Interviewer: The target is poly(beta-D-mannuronate) C5 epimerase 7 from Alphaproteobacteria, possibly just one domain of it: MATYRGNDGDNRYNGTSVADLIYGRSGDDTLSGGGGNDTIHGGEGNDQIRGGEGNNVLSGGEGNDRIWAGNGSDRINAGEGNDIVSAGAGHNHIVLGEGNDSAVSLTGNDSIDAGEGNDSVRSGAGHDKLWGREGDDVLLGEAGNDGLSGGEGNDILNGGRGNDVMAGGEGADRFIFNSGRDRITDFENGDDQIDLSAFSAFTSFSSIRAAASQSGSDVVIRAGSHSLVIQDTRLRELDADDFIW

The starting nanobody, numbered sequentially like the target, is: QVQLVESGGGLVQPGGSLRLSCVASGFTLSIFSYYLMGWFRQAPGKEREGLSRINSDDGGATSYSDSVKGRFTISRDNAKNTVYLQMNSLKPEDTAVYYCARHDLLRRNPRGFDYWGQGTQVTVSS

This is the structural model for those sequences.
């Protein structure tokens, strides 16, 4: 195991093929773990952090950081500032922290907590869990059976392909339904909207209503082989303002 | 500035085929963009009718209205920033101006399809 401690200037360090412990400290640093299971702290400043191979622990710190976790199952805390995270393959655990952040993951079952601020998250393939928390967030589950929670603020939730579960939380949220057997657990009529524009069959509120039915306490909207369940909702309480087509 | 330009219309005999193209500019179609592209038509004295839609993501999911299902096929070529409508087995009832349209799924204040082309005329002789 190698240990590197930078100074308050802009530092560059490339780690080894084994586990490394890397501290950038202050300054705009460029830090790479290489192979092995590395621990990298950017510190203050706008850092560039590459985890490399292995299961890494990566911290951006303060400032606007860029983090490439690489392959492996990584744990990432982007910190404060407006950060950009690319988690790569593997089962990643990401906390974006404060600021307006962006995260992209590729494959694997990922856990992404966007934190405060207006964040943008794309979790890629796999069965992912996304939390917007505070702020106006965009959560994109893409492929797989995903769980999306908007939190506070006006959020956009798109489960993508697969069978997804979405909760808007507080605020005026928009749920994009375009594929699979999805569920919205907390629709707030009058505040939230469901975007059905991907389906040519929906040309008016009347056509949407014709595709909808009440199933117990829930509304079910069917579009071909796809379906959307809107939990704990009365069909008669929905109107045209609840939909985009 | 966003622009959609349709082409490929014209006069065709019943039972014939046409391929419409919609070239986009001012934005990029890619598997990482969240634009929904659609084809619509409007015959004289009639309301505009949605025909087909295609997502821009890697799933590329498509949807068709009952009036064209089985006869029309929507497709896209992201490298050319272009969406197509292949129209087969054309009928006189298909005579209309055909429009390409875009809906930005991630726009904060969405209004459905918000950018429209100028249209291209398709005439199926009777």
């Amino acid at each position: 195991m190698a240990t590197y401690r930078g100074n308050d200037g802009d530092n560059r360090y490339n780690g080894t093929s084994v586990a490394d412990l890397i501290y950038g400290r202050s300054g705009d640093d460029t830090l790479s773990g290489g192979g092995g299971n590395d621990t990298i702290h950017g510190g203050e400043g706008n850092d560039q952090i590459r985890g490399g191979e292995g299961n890494n622990v990566l911290s951006g710190g303060e400032g606007n950081d860029r983090i490439w976790a690489g392959n492996g199952s990584d744990r990432i805390n982007a910190g404060e500032g407006n950060d950009i995270v690319s988690a790569g393959a593997g089962h990643n655990h990401i906390v974006l922290g404060e600021g307006n952040d962006s995260a992209v993951s590729l494959t694997g079952n990922d856990s992404i907590d966007a934190g405060e601020g207006n964040d943008s998250v794309r979790s890629g393939a796999g069965h992912d869990k996304l939390w917007g928390r505070e702020g106006d967030d965009v959560l994109l589950g893409e492929a797989g059976n995903d769980g999306l929670s908007g939190g506070e603020g006006n959020d956009i939730l798109n489960g993508g392909r697969g069978n997804d579960v979405m909760a808007g939380g507080e605020g005026a949220d928009r749920f994009i339904f375009n594929s699979g057997r999805d569920r919205i657990t907390d629709f707030e009529n009058g505040d939230d909207q469901i975007d059905l524009s991907a389906f040519s069959a929906f040309t008016s509120f009347s056509s949407i209503r014709a595709a909808a039915s009440q199933s117990g306490s829930d509304v079910v909207i069917r579009a071909g082989s796809h379906s959307l369940v809107i939990q704990d909702t009365r069909l008669r309480e929905l109107d045209a303002d609840d939909f985009i087509w | 500035q966003v622009q959609l330009v349709e082409s490929g219309g014209g006069l065709v005999q019943p039972g014939g085929s046409l391929r419409l193209s919609c070239v986009a500019s001012g934005f990029t179609l890619s598997i990482f963009s969240y634009y929904l592209m659609g084809w619509f038509r409007q015959a004289p004295g009639k309301e505009r009718e949605g025909l087909s839609r295609i997502n821009s993501d890697d799933g590329g999911a498509t949807s068709y209205s009952d009036s064209v299902k089985g006869r029309f096929t929507i497709s896209r070529d992201n490298a050319k920033n272009t969406v197509y409508l292949q129209m087969n087995s054309l009928k006189p009832e298909d005579t209309a101006v055909y429009y390409c349209a875009r809906h930005d799924l991630l726009r904060r204040n969405p209004r459905g399809f918000d950018y429209w082309g100028q249209g291209t005329q398709v005439t199926v002789s009777s």

Designer: All the structures and binding effects here are computed predictions, not measurements.

Interviewer: Will lysine in place of His103 let the binder engage the target more strongly?

Designer: No, less strongly, by prediction. This CDR3 histidine hydrogen-bonds to the target's Asp195 and Ser197. Lysine might seem a natural partner for aspartate, but the variant has no reliable pose to explain the loss.

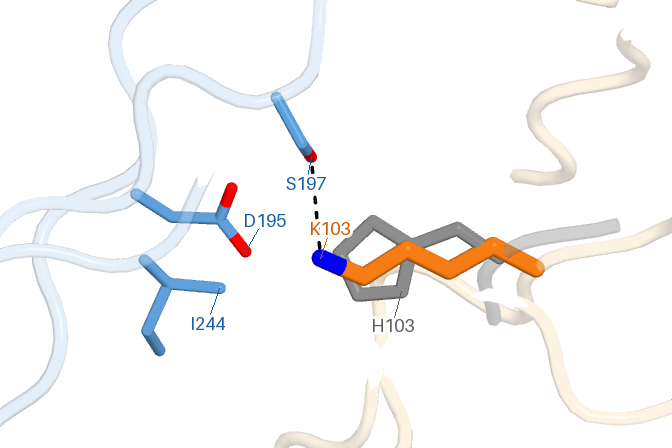
Lysine (orange) in place of the binder's His103 (gray), with target Asp195, Ser197 and Ile244 (blue). Throughout, dashed lines are the polar contacts of just the one model drawn; only those that persist from model to model count as bonds in the text.

Interviewer: Would tryptophan in place of Phe32, aspartate in place of His103 and isoleucine in place of Leu106 leave binding any different?

Designer: Yes, it is predicted to be weaker. In the template, our best design so far, CDR1's Phe32 rests against target Arg122, and CDR3's Leu106 against target Val138 and Leu140. The new aspartate might repel target Asp195, but the pose is uncertain and no mutation can be singled out.

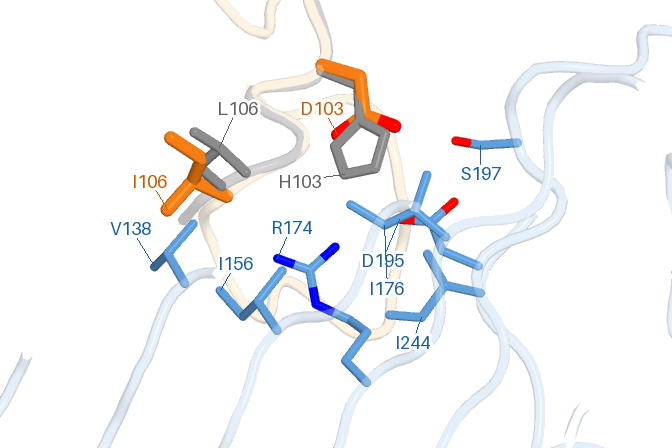
Isoleucine in place of Leu106 and aspartate in place of His103, overlaid on the earlier pose, with target Val138, Asp195 and Ser197.

Interviewer: Is proline in place of Ile31 an improvement over the template?

Designer: Yes, a predicted improvement, and it becomes the template. Neither residue keeps a steady hold on the target, so contacts don't explain the gain. Proline restricts the backbone and may steady CDR1.

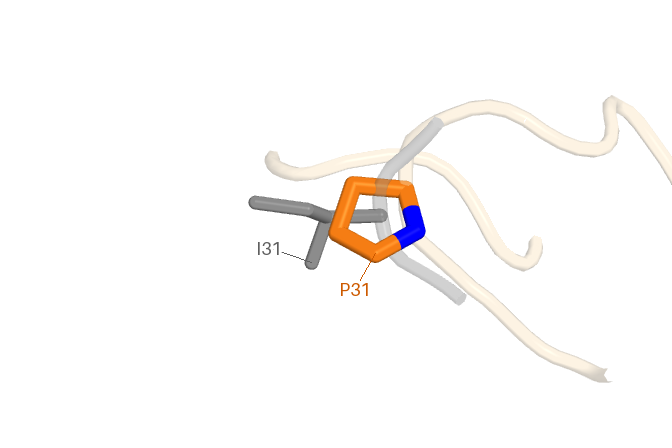
Proline in place of Ile31, with no target residue close enough to draw.

Interviewer: Will the target be bound less tightly with glutamine in place of Arg111?

Designer: Yes, far less tightly, the prediction says. This CDR3 arginine has no lasting target contact here, and the variant cannot be placed confidently, so the cause is unclear.

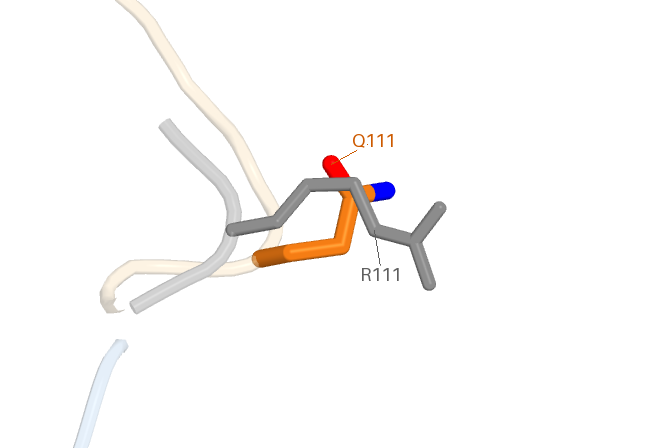
Glutamine in place of Arg111, with no target residue within drawing range.

Interviewer: Sort lysine in place of His103, now on the Pro31 template: stronger binder, weaker binder or no change?

Designer: Weaker binder, as modelled. Lysine forms a salt bridge with target Asp195 and keeps the bond to Ser197. Elsewhere, though, the binder's Arg53, Leu105 and Arg108 lose contacts with target Phe199, Ile176 and the Asp136 backbone, respectively. Accommodating the longer side chain may cost more than the salt bridge returns.

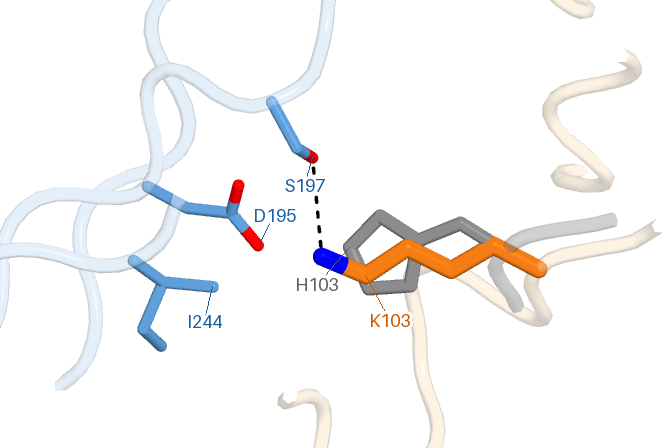
Lysine in place of His103, with target Asp195, Ser197 and Ile244.

Interviewer: Can a variant with methionine in place of Tyr34, glutamine in place of Asp58 and tyrosine in place of Arg107 out-bind the template?

Designer: No, it is predicted to fall far short. In the template, CDR1's Tyr34 touches target Leu140 and hydrogen-bonds to Glu142, CDR2's Asp58 forms a salt bridge with target Arg161, and the backbone of CDR3's Arg107 bonds to target Arg174. Losing the hydroxyl or either charge could matter, but no dependable pose emerges.

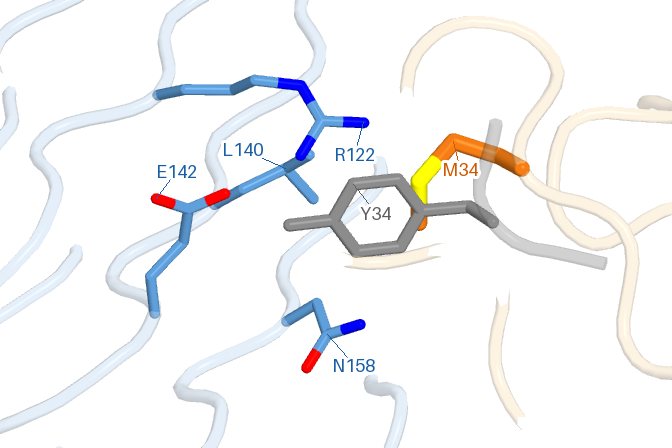
Methionine in place of Tyr34, with target Arg122, Leu140, Glu142 and Asn158.

Interviewer: Will proline in place of Asp58, tyrosine in place of His103 and glycine in place of Pro110 let the binder engage more strongly?

Designer: No, much less strongly in the prediction, with its placement unresolved. The mutations remove the charge facing target Arg161, the histidine bonding to target Asp195 and Ser197, and the CDR3 proline lying against target Arg174 and Ile244. Their effects can't be separated.

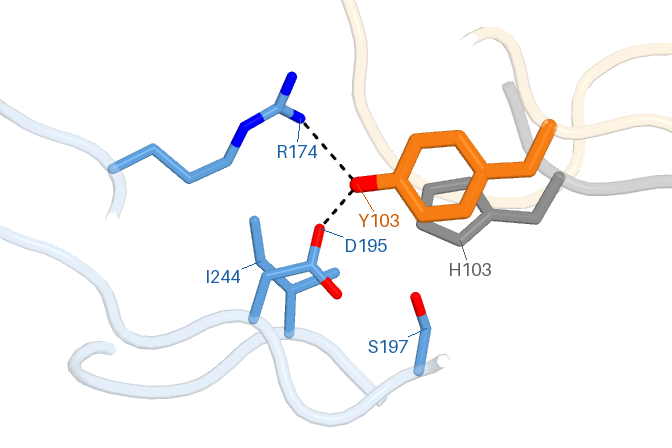
Tyrosine in place of His103, with target Arg174, Asp195, Ser197 and Ile244.

Interviewer: Would serine in place of Pro110 leave the binder binding any differently?

Designer: Yes, more strongly as computed, so serine enters the template. Proline's packing against target Arg174 and Ile244 gives way to a backbone hydrogen bond with Arg174, and the binder's Arg108 gains a bond to the backbone of target Asp137. Removing the ring may let CDR3 settle into a better bonding geometry.

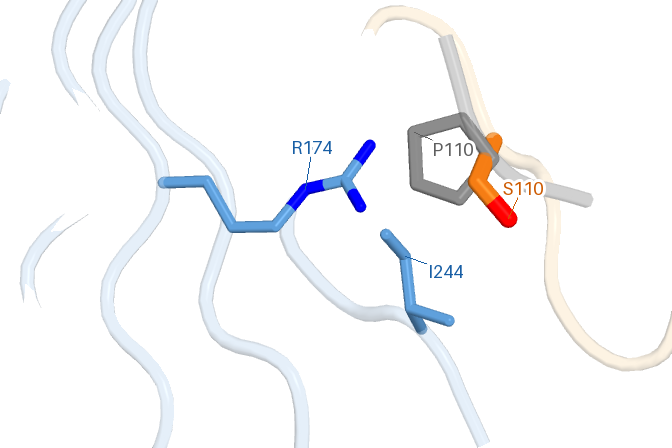
Serine in place of Pro110, with target Arg174 and Ile244.

Interviewer: Is the variant with tyrosine in place of Leu29, leucine in place of Asn55 and glutamine in place of Arg111 an improvement?

Designer: Yes, a modelled improvement, and all three carry forward. Position 29 in CDR1 has no stable contact either way. In CDR2, Leu55 settles against target Asn178, which asparagine only grazed. Arg111, which in the Ser110 template has a salt bridge with target Asp241, yields to a glutamine that hydrogen-bonds to target Gln193.

CDR1's contacts shift too: the Pro31 backbone bonds to target Arg122 and Phe32 reaches target Ser102 and Val104, while Tyr34 leaves target Leu140 and Glu142. No single mutation earns the credit. Gln111 alone fares badly on an earlier template, so its effect may depend on context.

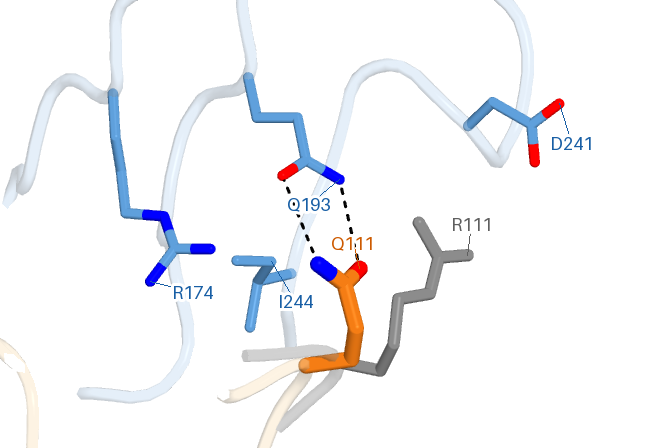
Glutamine in place of Arg111, with target Arg174, Gln193, Asp241 and Ile244.

Interviewer: Will the target be bound less tightly with glycine in place of Pro31, isoleucine in place of Phe32 and lysine in place of Arg53?

Designer: No, about equally tightly by prediction, and the template stays. Gly31 loses the bond to target Arg122. Ile32 gives up target Ser102, Val104 and Val121 but picks up Leu140. In CDR2, Lys53 keeps the bond to target Ser197's backbone without arginine's packing. Framework Ser63 gains a bond to target Ala198's backbone, perhaps compensating.

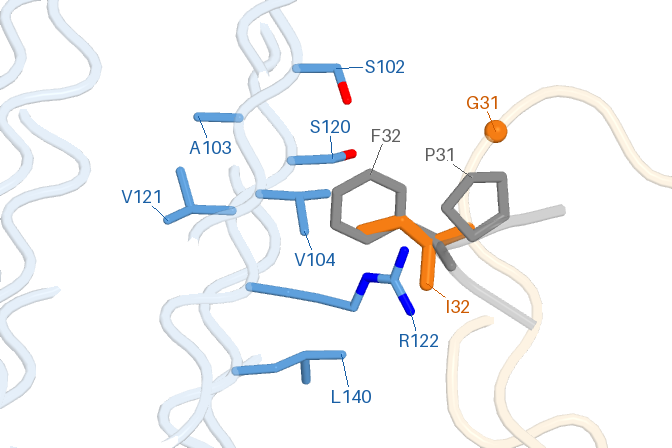
Isoleucine in place of Phe32 and glycine in place of Pro31, with target Ser102, Val104, Ser120, Arg122 and Leu140.

Interviewer: Which bin takes aspartate in place of Arg107: stronger, weaker or unchanged?

Designer: A much weaker predicted binder. The backbone hydrogen bond to target Arg174 fades to a glancing touch, and the binder's Phe32 loses target Val104 and Val121. The target is rich in acidic residues, so swapping a positive charge for a negative one may be costly.

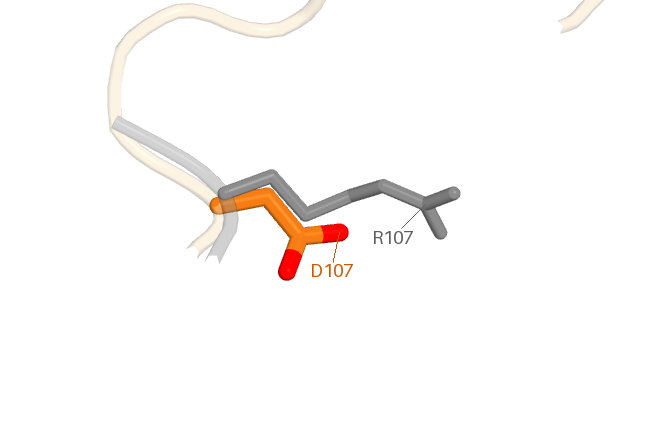
Aspartate in place of Arg107, with no target residue near enough to show.

Interviewer: With leucine in place of Tyr34, asparagine in place of Ser56 and proline in place of Ser110, can the variant out-bind the template?

Designer: No, its computed binding falls short. Tyr34 now hydrogen-bonds to target Asn158 and Asn178, whereas leucine only leans on Asn158. Position 56 in CDR2 has no steady contact before or after. Proline trades the bond to target Arg174 for packing, and the binder's Arg108 and Gln111 lose their bonds to target Asp137 and Gln193. That fits the earlier gain from serine, though the other mutations may contribute.

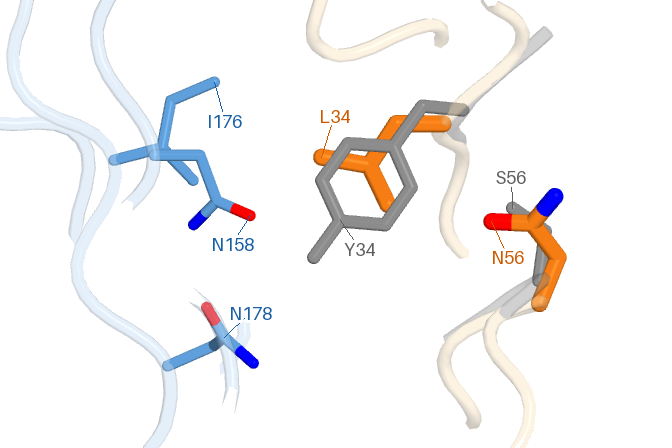
Leucine in place of Tyr34 and asparagine in place of Ser56, with target Asn158, Ile176 and Asn178.

Interviewer: Will glutamine in place of Arg108 let the binder engage more strongly?

Designer: No, far less strongly, as modelled. This CDR3 arginine hydrogen-bonds to the target backbone at Asp136, Asp137 and Asn154, and its own backbone bonds to target Arg174. Glutamine keeps only the Asn154 bond and packing against target Ile156. It probably lacks the reach, charge and multiple donors this acidic patch favors.

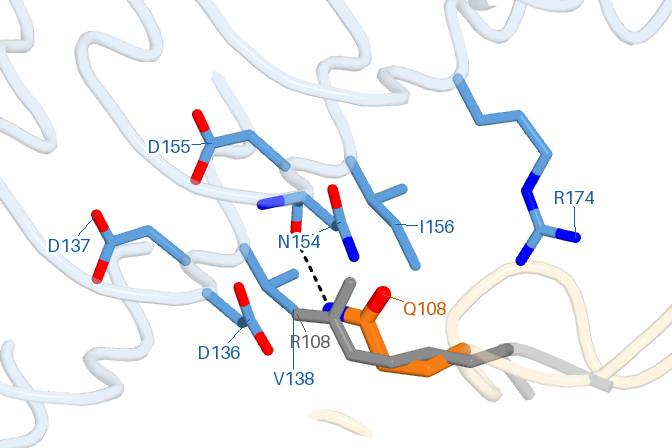
Glutamine in place of Arg108, with target Asp136, Asp137, Asn154, Ile156 and Arg174.

Interviewer: Would isoleucine in place of Leu106, lysine in place of Arg108 and leucine in place of Gln111 make any difference?

Designer: Yes, predicted binding is far weaker, with no trustworthy pose. Lysine keeps the charge but lacks arginine's spread of donors, leucine's side chain cannot hydrogen-bond to target Gln193, and isoleucine presents a different shape to target Val138 and Leu140. Any of these could contribute.

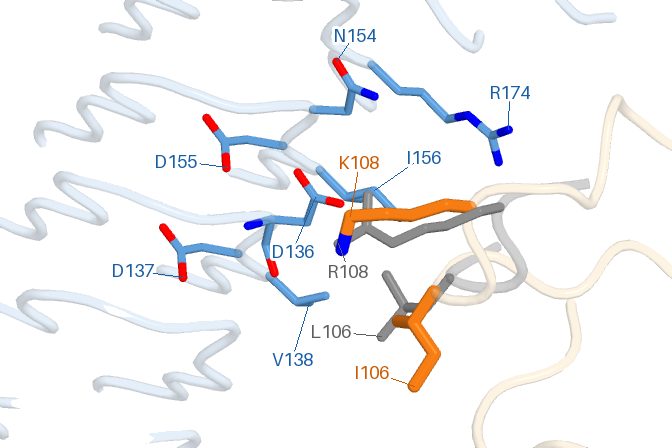
Lysine in place of Arg108 and isoleucine in place of Leu106, with target Asp136, Asp137, Val138 and Asn154.

Interviewer: Is tyrosine in place of Leu105 an improvement?

Designer: No, it's a large predicted step backward. This CDR3 leucine makes a hydrophobic contact with target Ile176. A bulkier, more polar ring may not fit, though the variant's placement is too uncertain to tell.

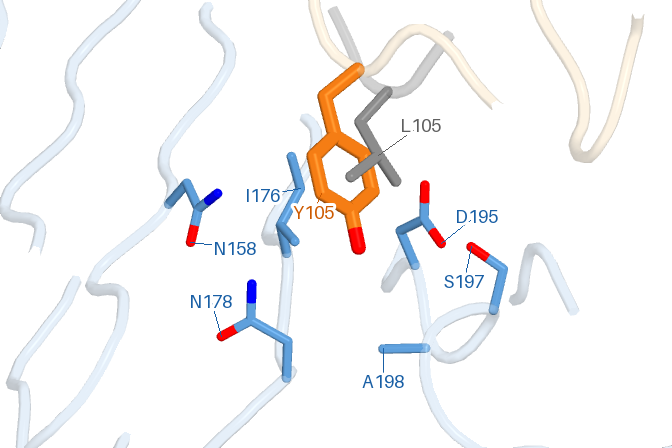
Tyrosine in place of Leu105, with target Asn158, Ile176, Asn178 and Asp195.

Interviewer: Will the target be bound less tightly with glutamate in place of Pro31, leucine in place of Arg53 and tyrosine in place of Ser110?

Designer: Yes, far less tightly by prediction, and no clear arrangement emerges. The original residues hydrogen-bond to target Arg122, Ser197 and Arg174, respectively. Two earlier gains are replaced at once, along with a positive side chain, so the blame can't be assigned.

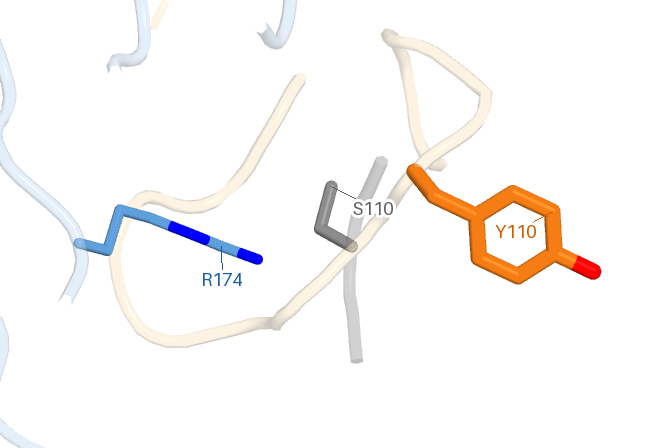
Tyrosine in place of Ser110, overlaid on the earlier pose, with target Arg174.

Interviewer: Sort asparagine in place of Gln111: stronger, weaker or no change?

Designer: Essentially no predicted change, so glutamine stays. The shorter amide loses the bond to target Gln193 and merely brushes it, Arg174 and Ile244, which suggests that bond adds little.

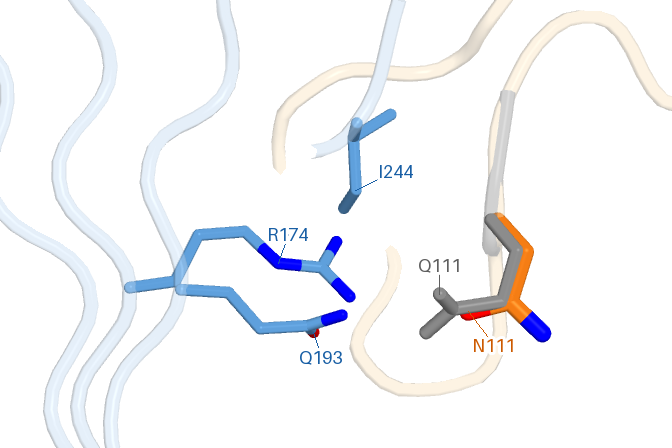
Asparagine in place of Gln111, with target Arg174, Gln193 and Ile244.

Interviewer: Which design comes out best?

Designer: The one carrying Tyr29, Pro31, Leu55, Ser110 and Gln111. It is predicted to bind far better than the start, with moderate confidence in its interface: QVQLVESGGGLVQPGGSLRLSCVASGFTYSPFSYYLMGWFRQAPGKEREGLSRILSDDGGATSYSDSVKGRFTISRDNAKNTVYLQMNSLKPEDTAVYYCARHDLLRRNSQGFDYWGQGTQVTVSS

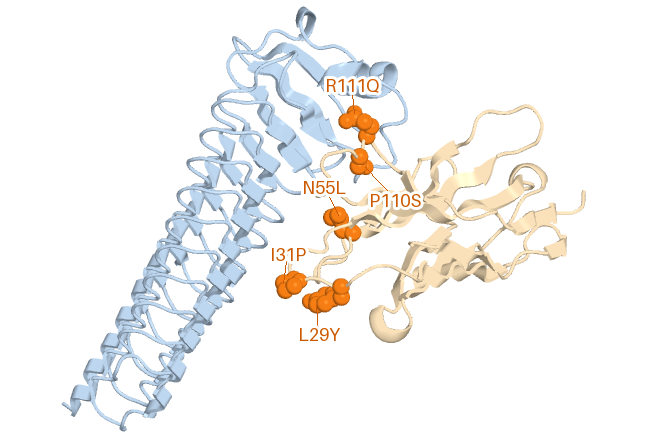
The final complex, with the target pale blue, the binder pale orange and side chains that differ from the start as orange spheres.

Interviewer: What does this target want from a binder?

Designer: The predictions favor an interface centered on CDR3: arginine at 108 for the backbone around target Asp136, leucine at 105 against target Ile176, and histidine at 103 for target Asp195 and Ser197. Near target Arg174, they prefer arginine to aspartate at 107 and serine to proline at 110. In CDR1, they prefer proline to isoleucine at 31.

Hydrophobic Phe32, Leu55 and Leu106 and hydrogen-bonding Tyr34, Arg53 and Ser63 extend the binder's footprint, though no trial isolates them. Either amide serves at 111 in the final design, and Gly31, Ile32 and Lys53 are tolerated together. Above all, the predictions argue against shortening Arg108 to glutamine, making 107 acidic, putting tyrosine at 105, or adding a salt bridge at 103 at the expense of surrounding contacts.